# Fitting a nanobody to the helices of a SURP domain

How does a binder cover an oily patch ringed by charges? On this SURP motif domain-containing protein from Bilateria, the site is mostly helical, with phenylalanines and isoleucines among lysine, arginine, asparagine and glutamate. Burying nonpolar surface is generally favorable, but burying a polar group without a partner is costly.

Target: MPSIDVIQTPIEDGKLTTEEVPTTKPSIGIIYPPPEVRNIVDKTASFVARNGPEFENRIRQNEVNNPKFNFLQPTDAYHGYYQHKVEEFKQGRGTL

Starting nanobody: QVQLVESGGGLVQPGGSLRLSCAASGSIDDIYSMGWYRQAPGKQRELVAHITVFDITKYADSVKGRFTISRDNAKNTVYLQMNSLKPEDTAVYYCNEVRAEGLLRRGRYDGGYGSWGQGTQVTVSS

Modelled complex:
């Protein structure tokens, strides 16, 4: 069964996570990470959108043993969310 | 075009504490990491502590457990809390930043690339 982290976000940290989410509809099947993971993913995505895929490779190399960056791996549950955020920042629609 | 201003240096007795500050201004959006280096007379400049925008830290072995690097994103400022100071900590302390471009070209963020501040003197003496 796929993860349903997107569905469970309203409970985390006792609050509404949806008021900070833009009105743009998310893609179906993207797992929405909790706030602490989301902050690092979004910031990484912003840097990668501005600096390109070689910068992503540099982060991956420097953080290869850091679980906080597991979302850079295609097999990670939050990889799809990360890729979506990179595209949003490239198009000028991302927010941090 | 990042400007770095250090402050907080001074004279302190062994066992004392100081807190250094480094305020960044200018084109700060693409700063990936900031760090502290030090240079004692007749010695090479060496890394003391470094912090990324993800709050990932690195310390020289000689300062682990005594120094703490932190950052305040709202003030674009990085701090070095220095406790249990020793005479061998006497040096000019320099702030350094590394932008994303620097990481692309060099492959690492703790090599002292990028902009430097003018330094602040720390003297630990009886």
């Amino acid at each position: 069964m796929p993860s349903i982290d997107v569905i469970q976000t309203p409970i985390e940290d006792g609050k509404l996570t949806t008021e900070e989410v833009p009105t743009t509809k998310p893609s179906i099947g993207i797992i929405y990470p909790p706030p602490e993971v989301r902050n690092i993913v979004d910031k990484t995505a912003s840097f990668v959108a501005r600096n390109g895929p070689e910068f992503e490779n540099r982060i991956r190399q420097n953080e290869v043993n850091n679980p906080k960056f597991n979302f850079l791996q295609p097999t990670d549950a939050y990889h799809g969310y990360y890729q979506h955020k990179v595209e949003e920042f490239k198009q000028g629609r991302g927010t941090l | 075009q990042v400007q770095l201003v250090e402050s907080g240096g001074g004279l302190v007795q062994p066992g004392g504490s100081l807190r250094l500050s480094c305020a960044a201004s200018g084109s700060i959006d693409d700063i990936y990491s900031m760090g502290w280096y030090r240079q004692a007379p007749g010695k090479q400049r060496e890394l003391v502590a470094h912090i990324t925008v993800f709050d990932i830290t690195k310390y020289a072995d000689s300062v682990k457990g005594r120094f703490t690097i932190s950052r305040d994103n709202a003030k674009n400022t990085v701090y070095l809390q220095m406790n249990s100071l020793k005479p061998e900590d006497t040096a000019v302390y320099y702030c350094n930043e590394v932008r994303a471009e620097g990481l692309l070209r060099r492959g690492r963020y703790d090599g002292g690339y990028g902009s430097w501040g003018q330094g602040t003197q720390v003297t630990v003496s009886s």

Numbering runs sequentially along each chain, without antibody conventions. Every structure here is modeled, so read each effect on binding as a prediction, never a measurement.

At the start, the binder's Y32, V53, A100, L103 and L104 cover the target's F47 and F55, while binder F54 sits against target I40, K43, T44 and F69. Each variant is compared with the parent sequence, the best design so far. Substitutions are always in the binder.

## 1. L103T + Y109F

Predicted binding is essentially unchanged, and the parent sequence stays. In CDR3, T103 gives up leucine's packing on target F55 and R58 and makes a backbone hydrogen bond to R58. F109 extends from target N62 onto F55, R58 and I59. The gains may offset the losses, which include binder G107's hydrogen bond to N62.

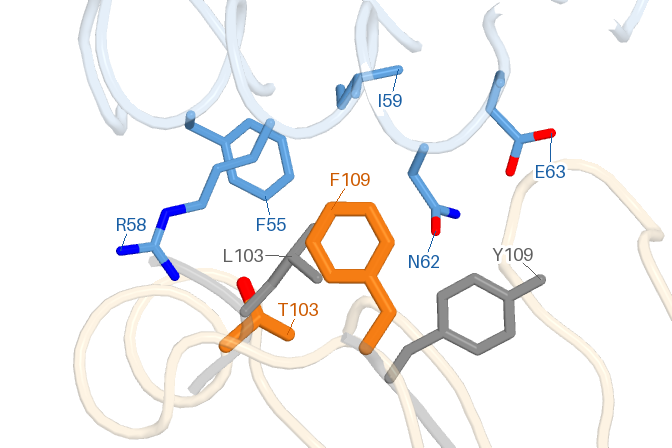
L103T + Y109F near target F55, R58, I59 and N62, with old side chains gray, new ones orange and target residues blue. The close-ups each come from a single predicted structure, whose polar contacts are dashed; only those that persist from model to model count as bonds in the text.

## 2. D30N + V53F

This variant is predicted to bind about as tightly as the parent sequence, which is retained. In CDR1, N30 exchanges a salt bridge with target R50 for a hydrogen bond to N51. In CDR2, F53 still packs on target K43 and F47 but loses the backbone hydrogen bond to K43, which gains a salt bridge with binder D55.

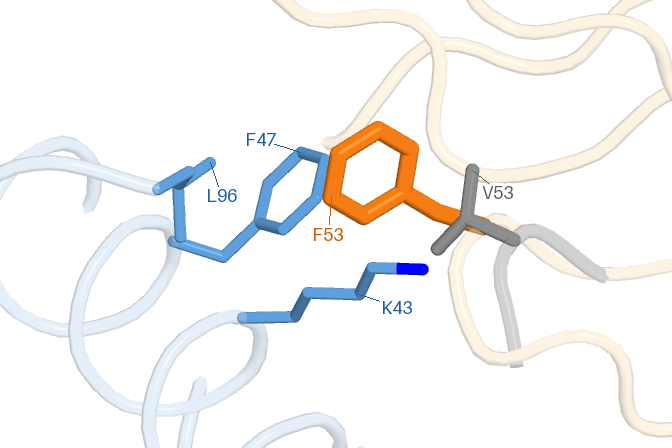
V53F beside target K43 and F47.

## 3. D30N + L104F

The model finds binding about equally likely, so neither substitution is kept. Neutral N30 now hydrogen-bonds to both R50 and N51 of the target. F104 covers target E54 and F55 as leucine does, but the backbone hydrogen bond to R58 disappears.

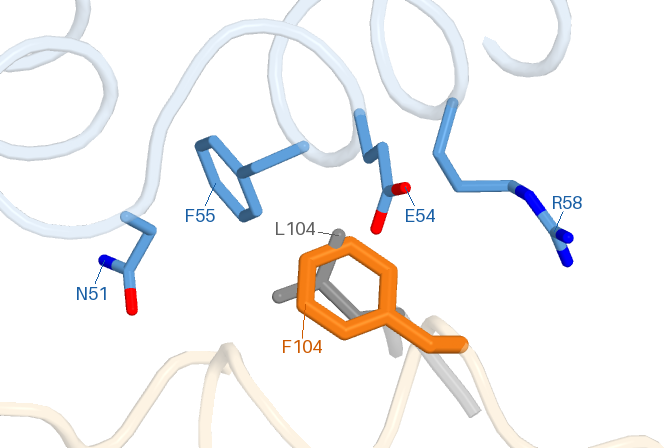
L104F with target E54, F55 and R58.

## 4. Y32F + G107P

Predicted binding again holds level, leaving the parent sequence in place. Without its hydroxyl, the CDR1 ring at 32 adds target I59 to F47 and F55. P107 only grazes target R58 and loses glycine's backbone hydrogen bond to N62. One substitution could be masking the other.

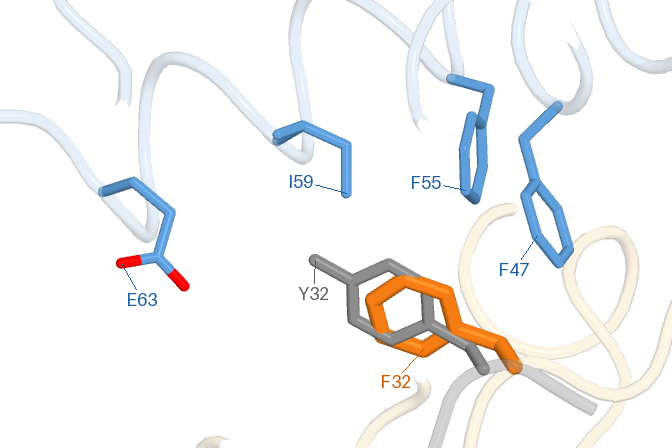
Y32F among target F47, F55 and I59.

## 5. Y32G + G107L

Predicted binding is far weaker, and the pair is dropped. No reliable pose emerges, so only the old contacts can guide us. G32 removes the ring that covers target F47 and F55, while L107 adds bulk where glycine bonds to target N62. Either could be responsible.

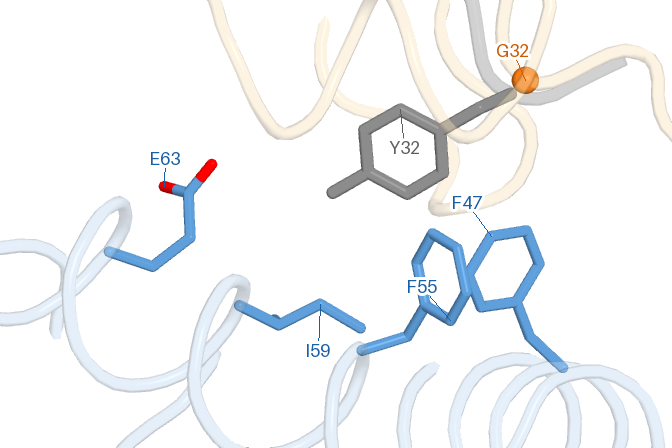
Y32G with target F47, F55 and I59.

## 6. L103T + L104G

By the model, this variant is less likely to bind, and it is set aside. Its placement is uncertain. The two leucines normally cover target E54, F55 and R58. Since T103 is tolerated in variant 1, suspicion falls on the missing side chain at 104, although the accompanying substitutions differ.

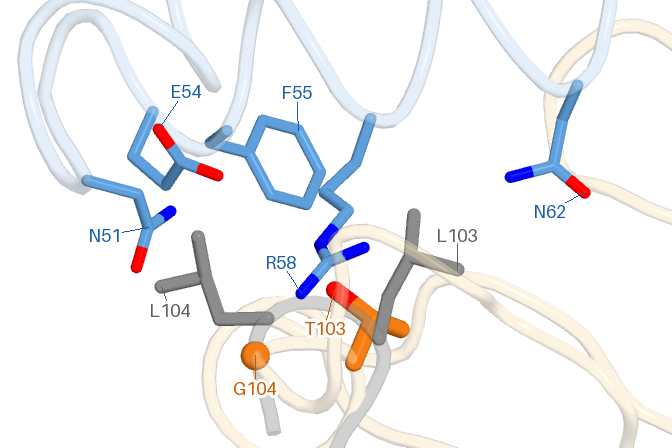
L103T + L104G, laid onto the parent's pose, near target E54, F55 and R58.

## 7. F54G + R108L

This variant is predicted to bind more weakly, so the parent sequence stands. The model cannot place it with confidence. R108 only brushes target N62, whereas F54 contacts target I40, K43, T44 and F69, making the loss of that CDR2 ring the likelier cause.

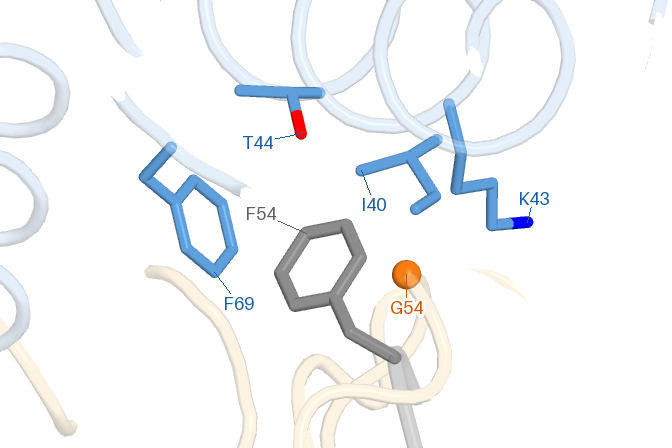
F54G facing target I40, K43, T44 and F69.

## 8. D30N + L104I

Predicted binding is stronger, and this variant becomes the parent sequence. N30 replaces the salt bridge with hydrogen bonds to target R50 and N51, and binder Y32 moves from target F47 to I59. I104 preserves both the packing on target E54 and F55 and the backbone hydrogen bond to R58.

Variant 3 differs only at 104, so the model prefers isoleucine to phenylalanine here, perhaps because that bond survives. Any advantage over leucine remains entangled with D30N.

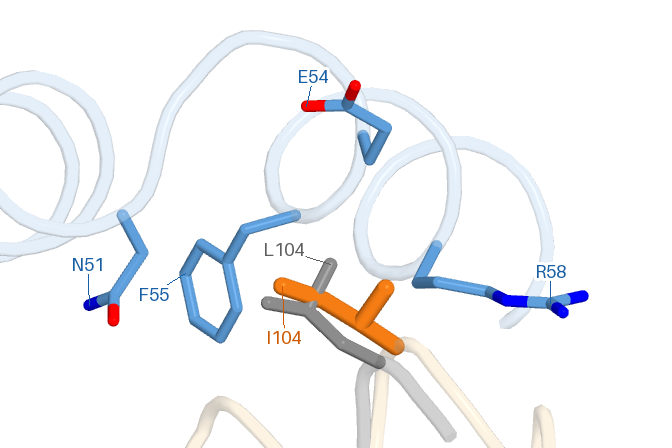
L104I against target E54, F55 and R58.

## 9. I31L + A100P

The model makes binding much less likely, and the variant is discarded. Either residue at 31 scarcely reaches target F47. In CDR3, A100 lies against target N51 and F55, but P100 meets F55, R58 and I59 in a shifted pose. Binder D29 and N30 lose their hydrogen bonds to the target. Proline's constrained backbone may force the shift.

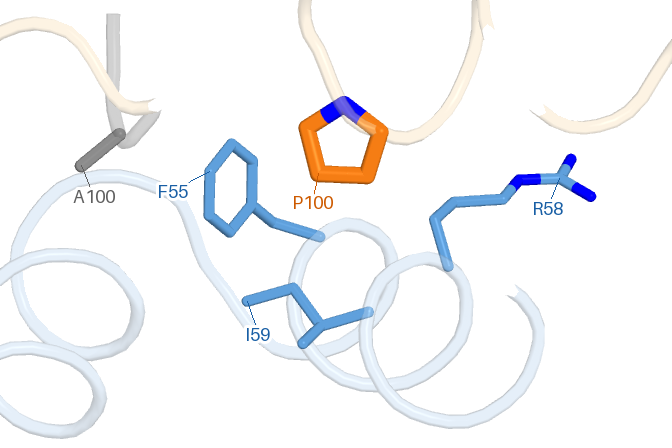
A100P near target F55, R58 and I59, with the old binder laid onto the new pose.

## 10. Y32F + R108T

This variant is predicted to bind more tightly and takes over as the parent sequence. The substituted positions offer little explanation: F32 still packs on target F55 and I59, and T108 only skims N62. Elsewhere, binder Y109 gains packing and a hydrogen bond with target E63, and binder F54 trades target I40 for I59. These adjustments may account for the gain, but neither substitution can take sole credit.

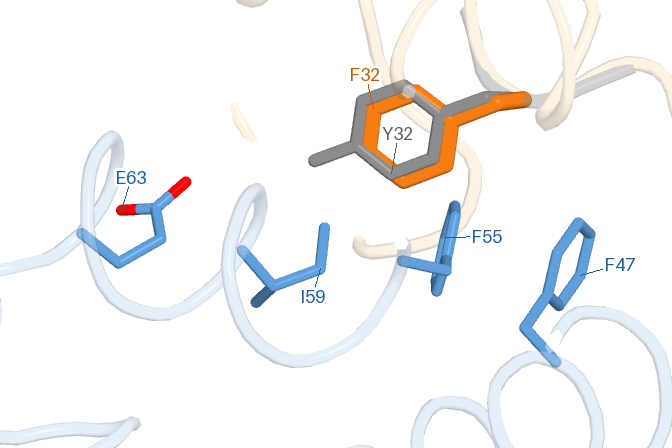
Y32F beside target F47, F55, I59 and E63.

## 11. I104Y + R105L

Much weaker binding is predicted, so the parent sequence is kept. Y104 retains target E54 and the backbone hydrogen bond to R58 but no longer covers F55. L105 loses arginine's light touch on R58. That bond alone is evidently insufficient, and a large, polar-tipped ring may fit this spot poorly.

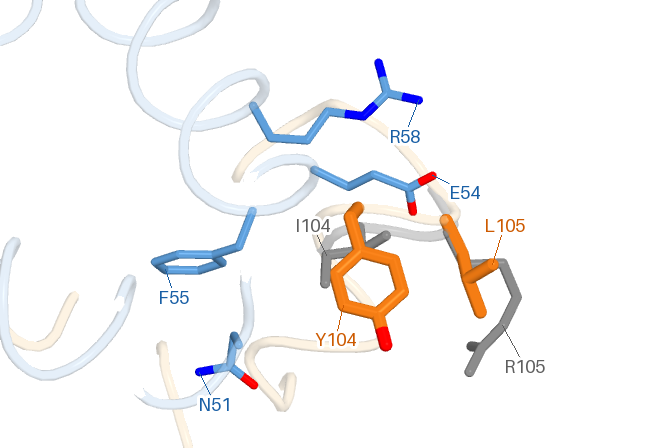
I104Y + R105L near target E54, F55 and R58.

## 12. D29I + Y109F

Binding becomes far less likely by the model, and the pair is rejected. There is no dependable pose. F109 lacks the hydroxyl that can bond to target E63, which may matter more than in variant 1, whose parent has no such bond. D29 bonds to target R50 through its backbone, so isoleucine could disturb that contact indirectly.

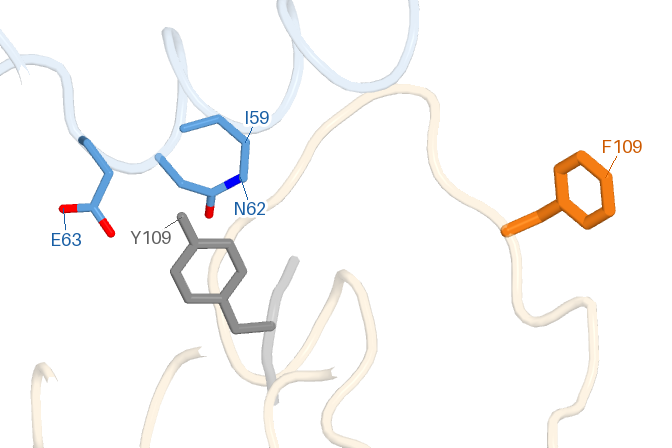
Y109F, laid onto the parent's pose, beside target I59, N62 and E63.

## 13. L103G + R106L

Predicted binding is much weaker, and neither substitution carries forward. Position 106 makes no lasting target contact before or after. G103 abandons leucine's packing on target F55 and R58, and binder I104 slips from target E54 toward R58. Lost cover and a floppier CDR3 are plausible causes.

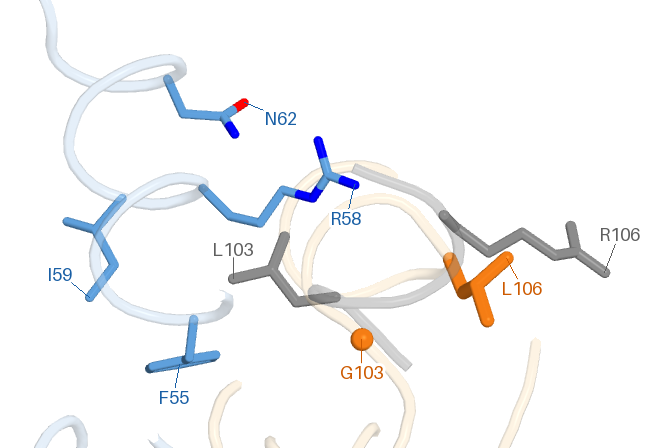
L103G + R106L near target F55 and R58.

## 14. F54L + L103V

The model predicts tighter binding, making this the new parent sequence. L54 keeps target K43, T44 and F69 while releasing I59, and V103 keeps F55 and R58. Binder I56 gains target E63, while binder V53 leaves K43. Both new side chains are smaller yet still hydrophobic, which may let the loops settle better, though their effects cannot be separated.

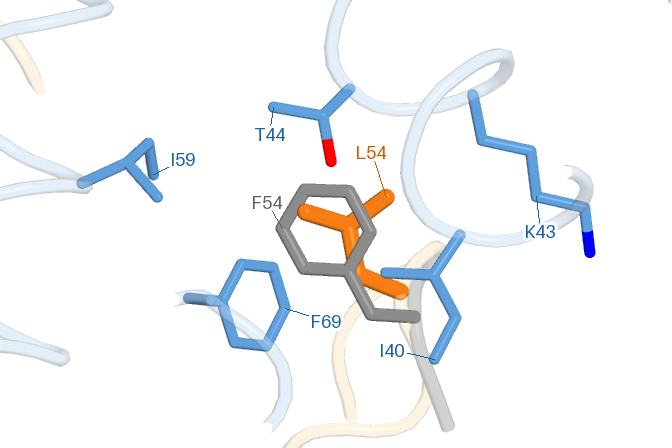
F54L among target K43, T44, I59 and F69.

## 15. F32L + I104V

This variant is predicted to bind far more weakly and is not adopted. L32 touches target F47 and F55 but, unlike phenylalanine, misses I59. V104 keeps isoleucine's contacts, yet neighboring binder V103 loses target F55. Trimming both positions probably leaves the hydrophobic patch underfilled.

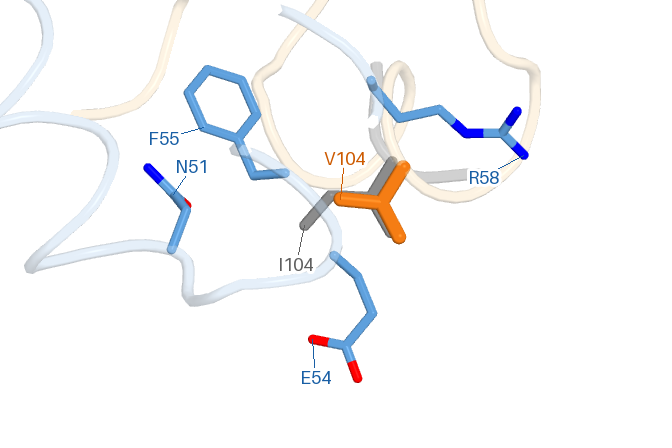
I104V with target E54, F55 and R58.

## 16. F32Y + L54F

Restoring these starting residues makes predicted binding much weaker, so the parent sequence remains. Y32 loses target F47, while F54 adds I40. Binder I56 leaves target E63, and binder Y109 leaves I59 and N62. Both restored residues occur in earlier parents, so the penalty may reflect how they fit together with V103.

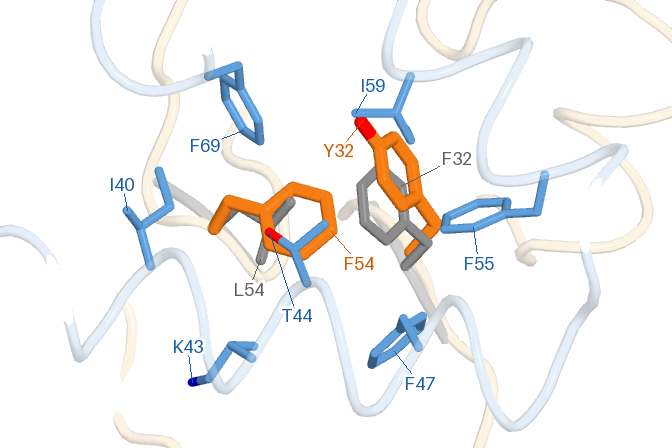
F32Y + L54F near target I40, F47, F55, I59 and F69.

## 17. L54T + V103E

By the model, this variant is far less likely to bind, and it is not kept. T54 holds only target F69, losing K43 and T44. E103 barely reaches target F55 and R58, which valine packs against, and forms no salt bridge with the arginine. A nearby opposite charge apparently does not compensate for lost nonpolar contact.

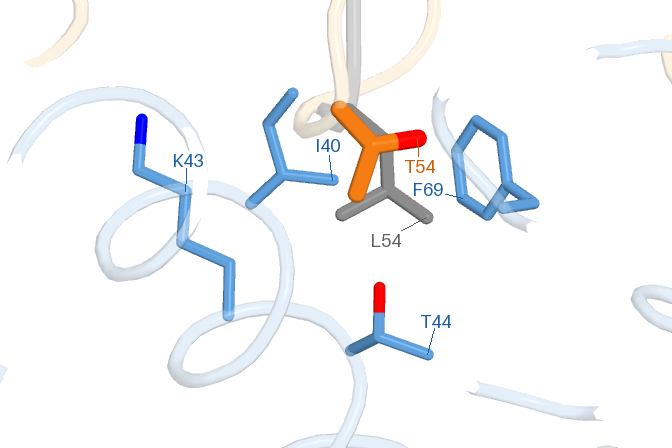
L54T facing target K43, T44 and F69.

## What this target wants from a binder

The best design is variant 14, carrying D30N + Y32F + F54L + L103V + L104I + R108T. Its modeled interface is confident, and it is predicted to bind far more tightly than the start.

Final nanobody: QVQLVESGGGLVQPGGSLRLSCAASGSIDNIFSMGWYRQAPGKQRELVAHITVLDITKYADSVKGRFTISRDNAKNTVYLQMNSLKPEDTAVYYCNEVRAEGVIRRGTYDGGYGSWGQGTQVTVSS

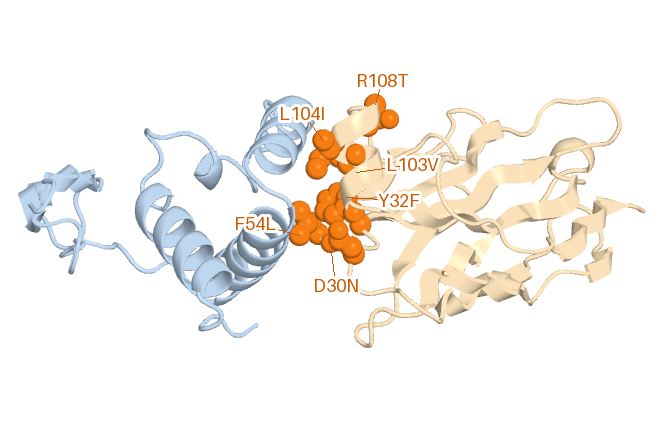
The final complex, with the target pale blue, the binder pale orange and side chains that differ from the start as orange spheres.

The predictions favor close hydrophobic cover of target F47, F55 and I59. On the binder, that means phenylalanine at 32, a small alanine at 100, and branched aliphatic side chains at 103 and 104, best as valine and isoleucine. Leucine at 54 suits the neighboring target patch of K43, T44 and F69.

Around the rim, the favored design uses hydrogen bonds: binder N30 to target R50 and N51, Y109 to E63, and the backbones of D29, I104 and G107 to R50, R58 and N62, respectively.

The predictions discourage glycine at binder positions 32, 54, 103 and 104, proline at 100, tyrosine at 104, shrinking 32 and 104 together, and polar residues at both 54 and 103. Because every variant pairs substitutions, these are stronger lessons about combinations than about any single residue.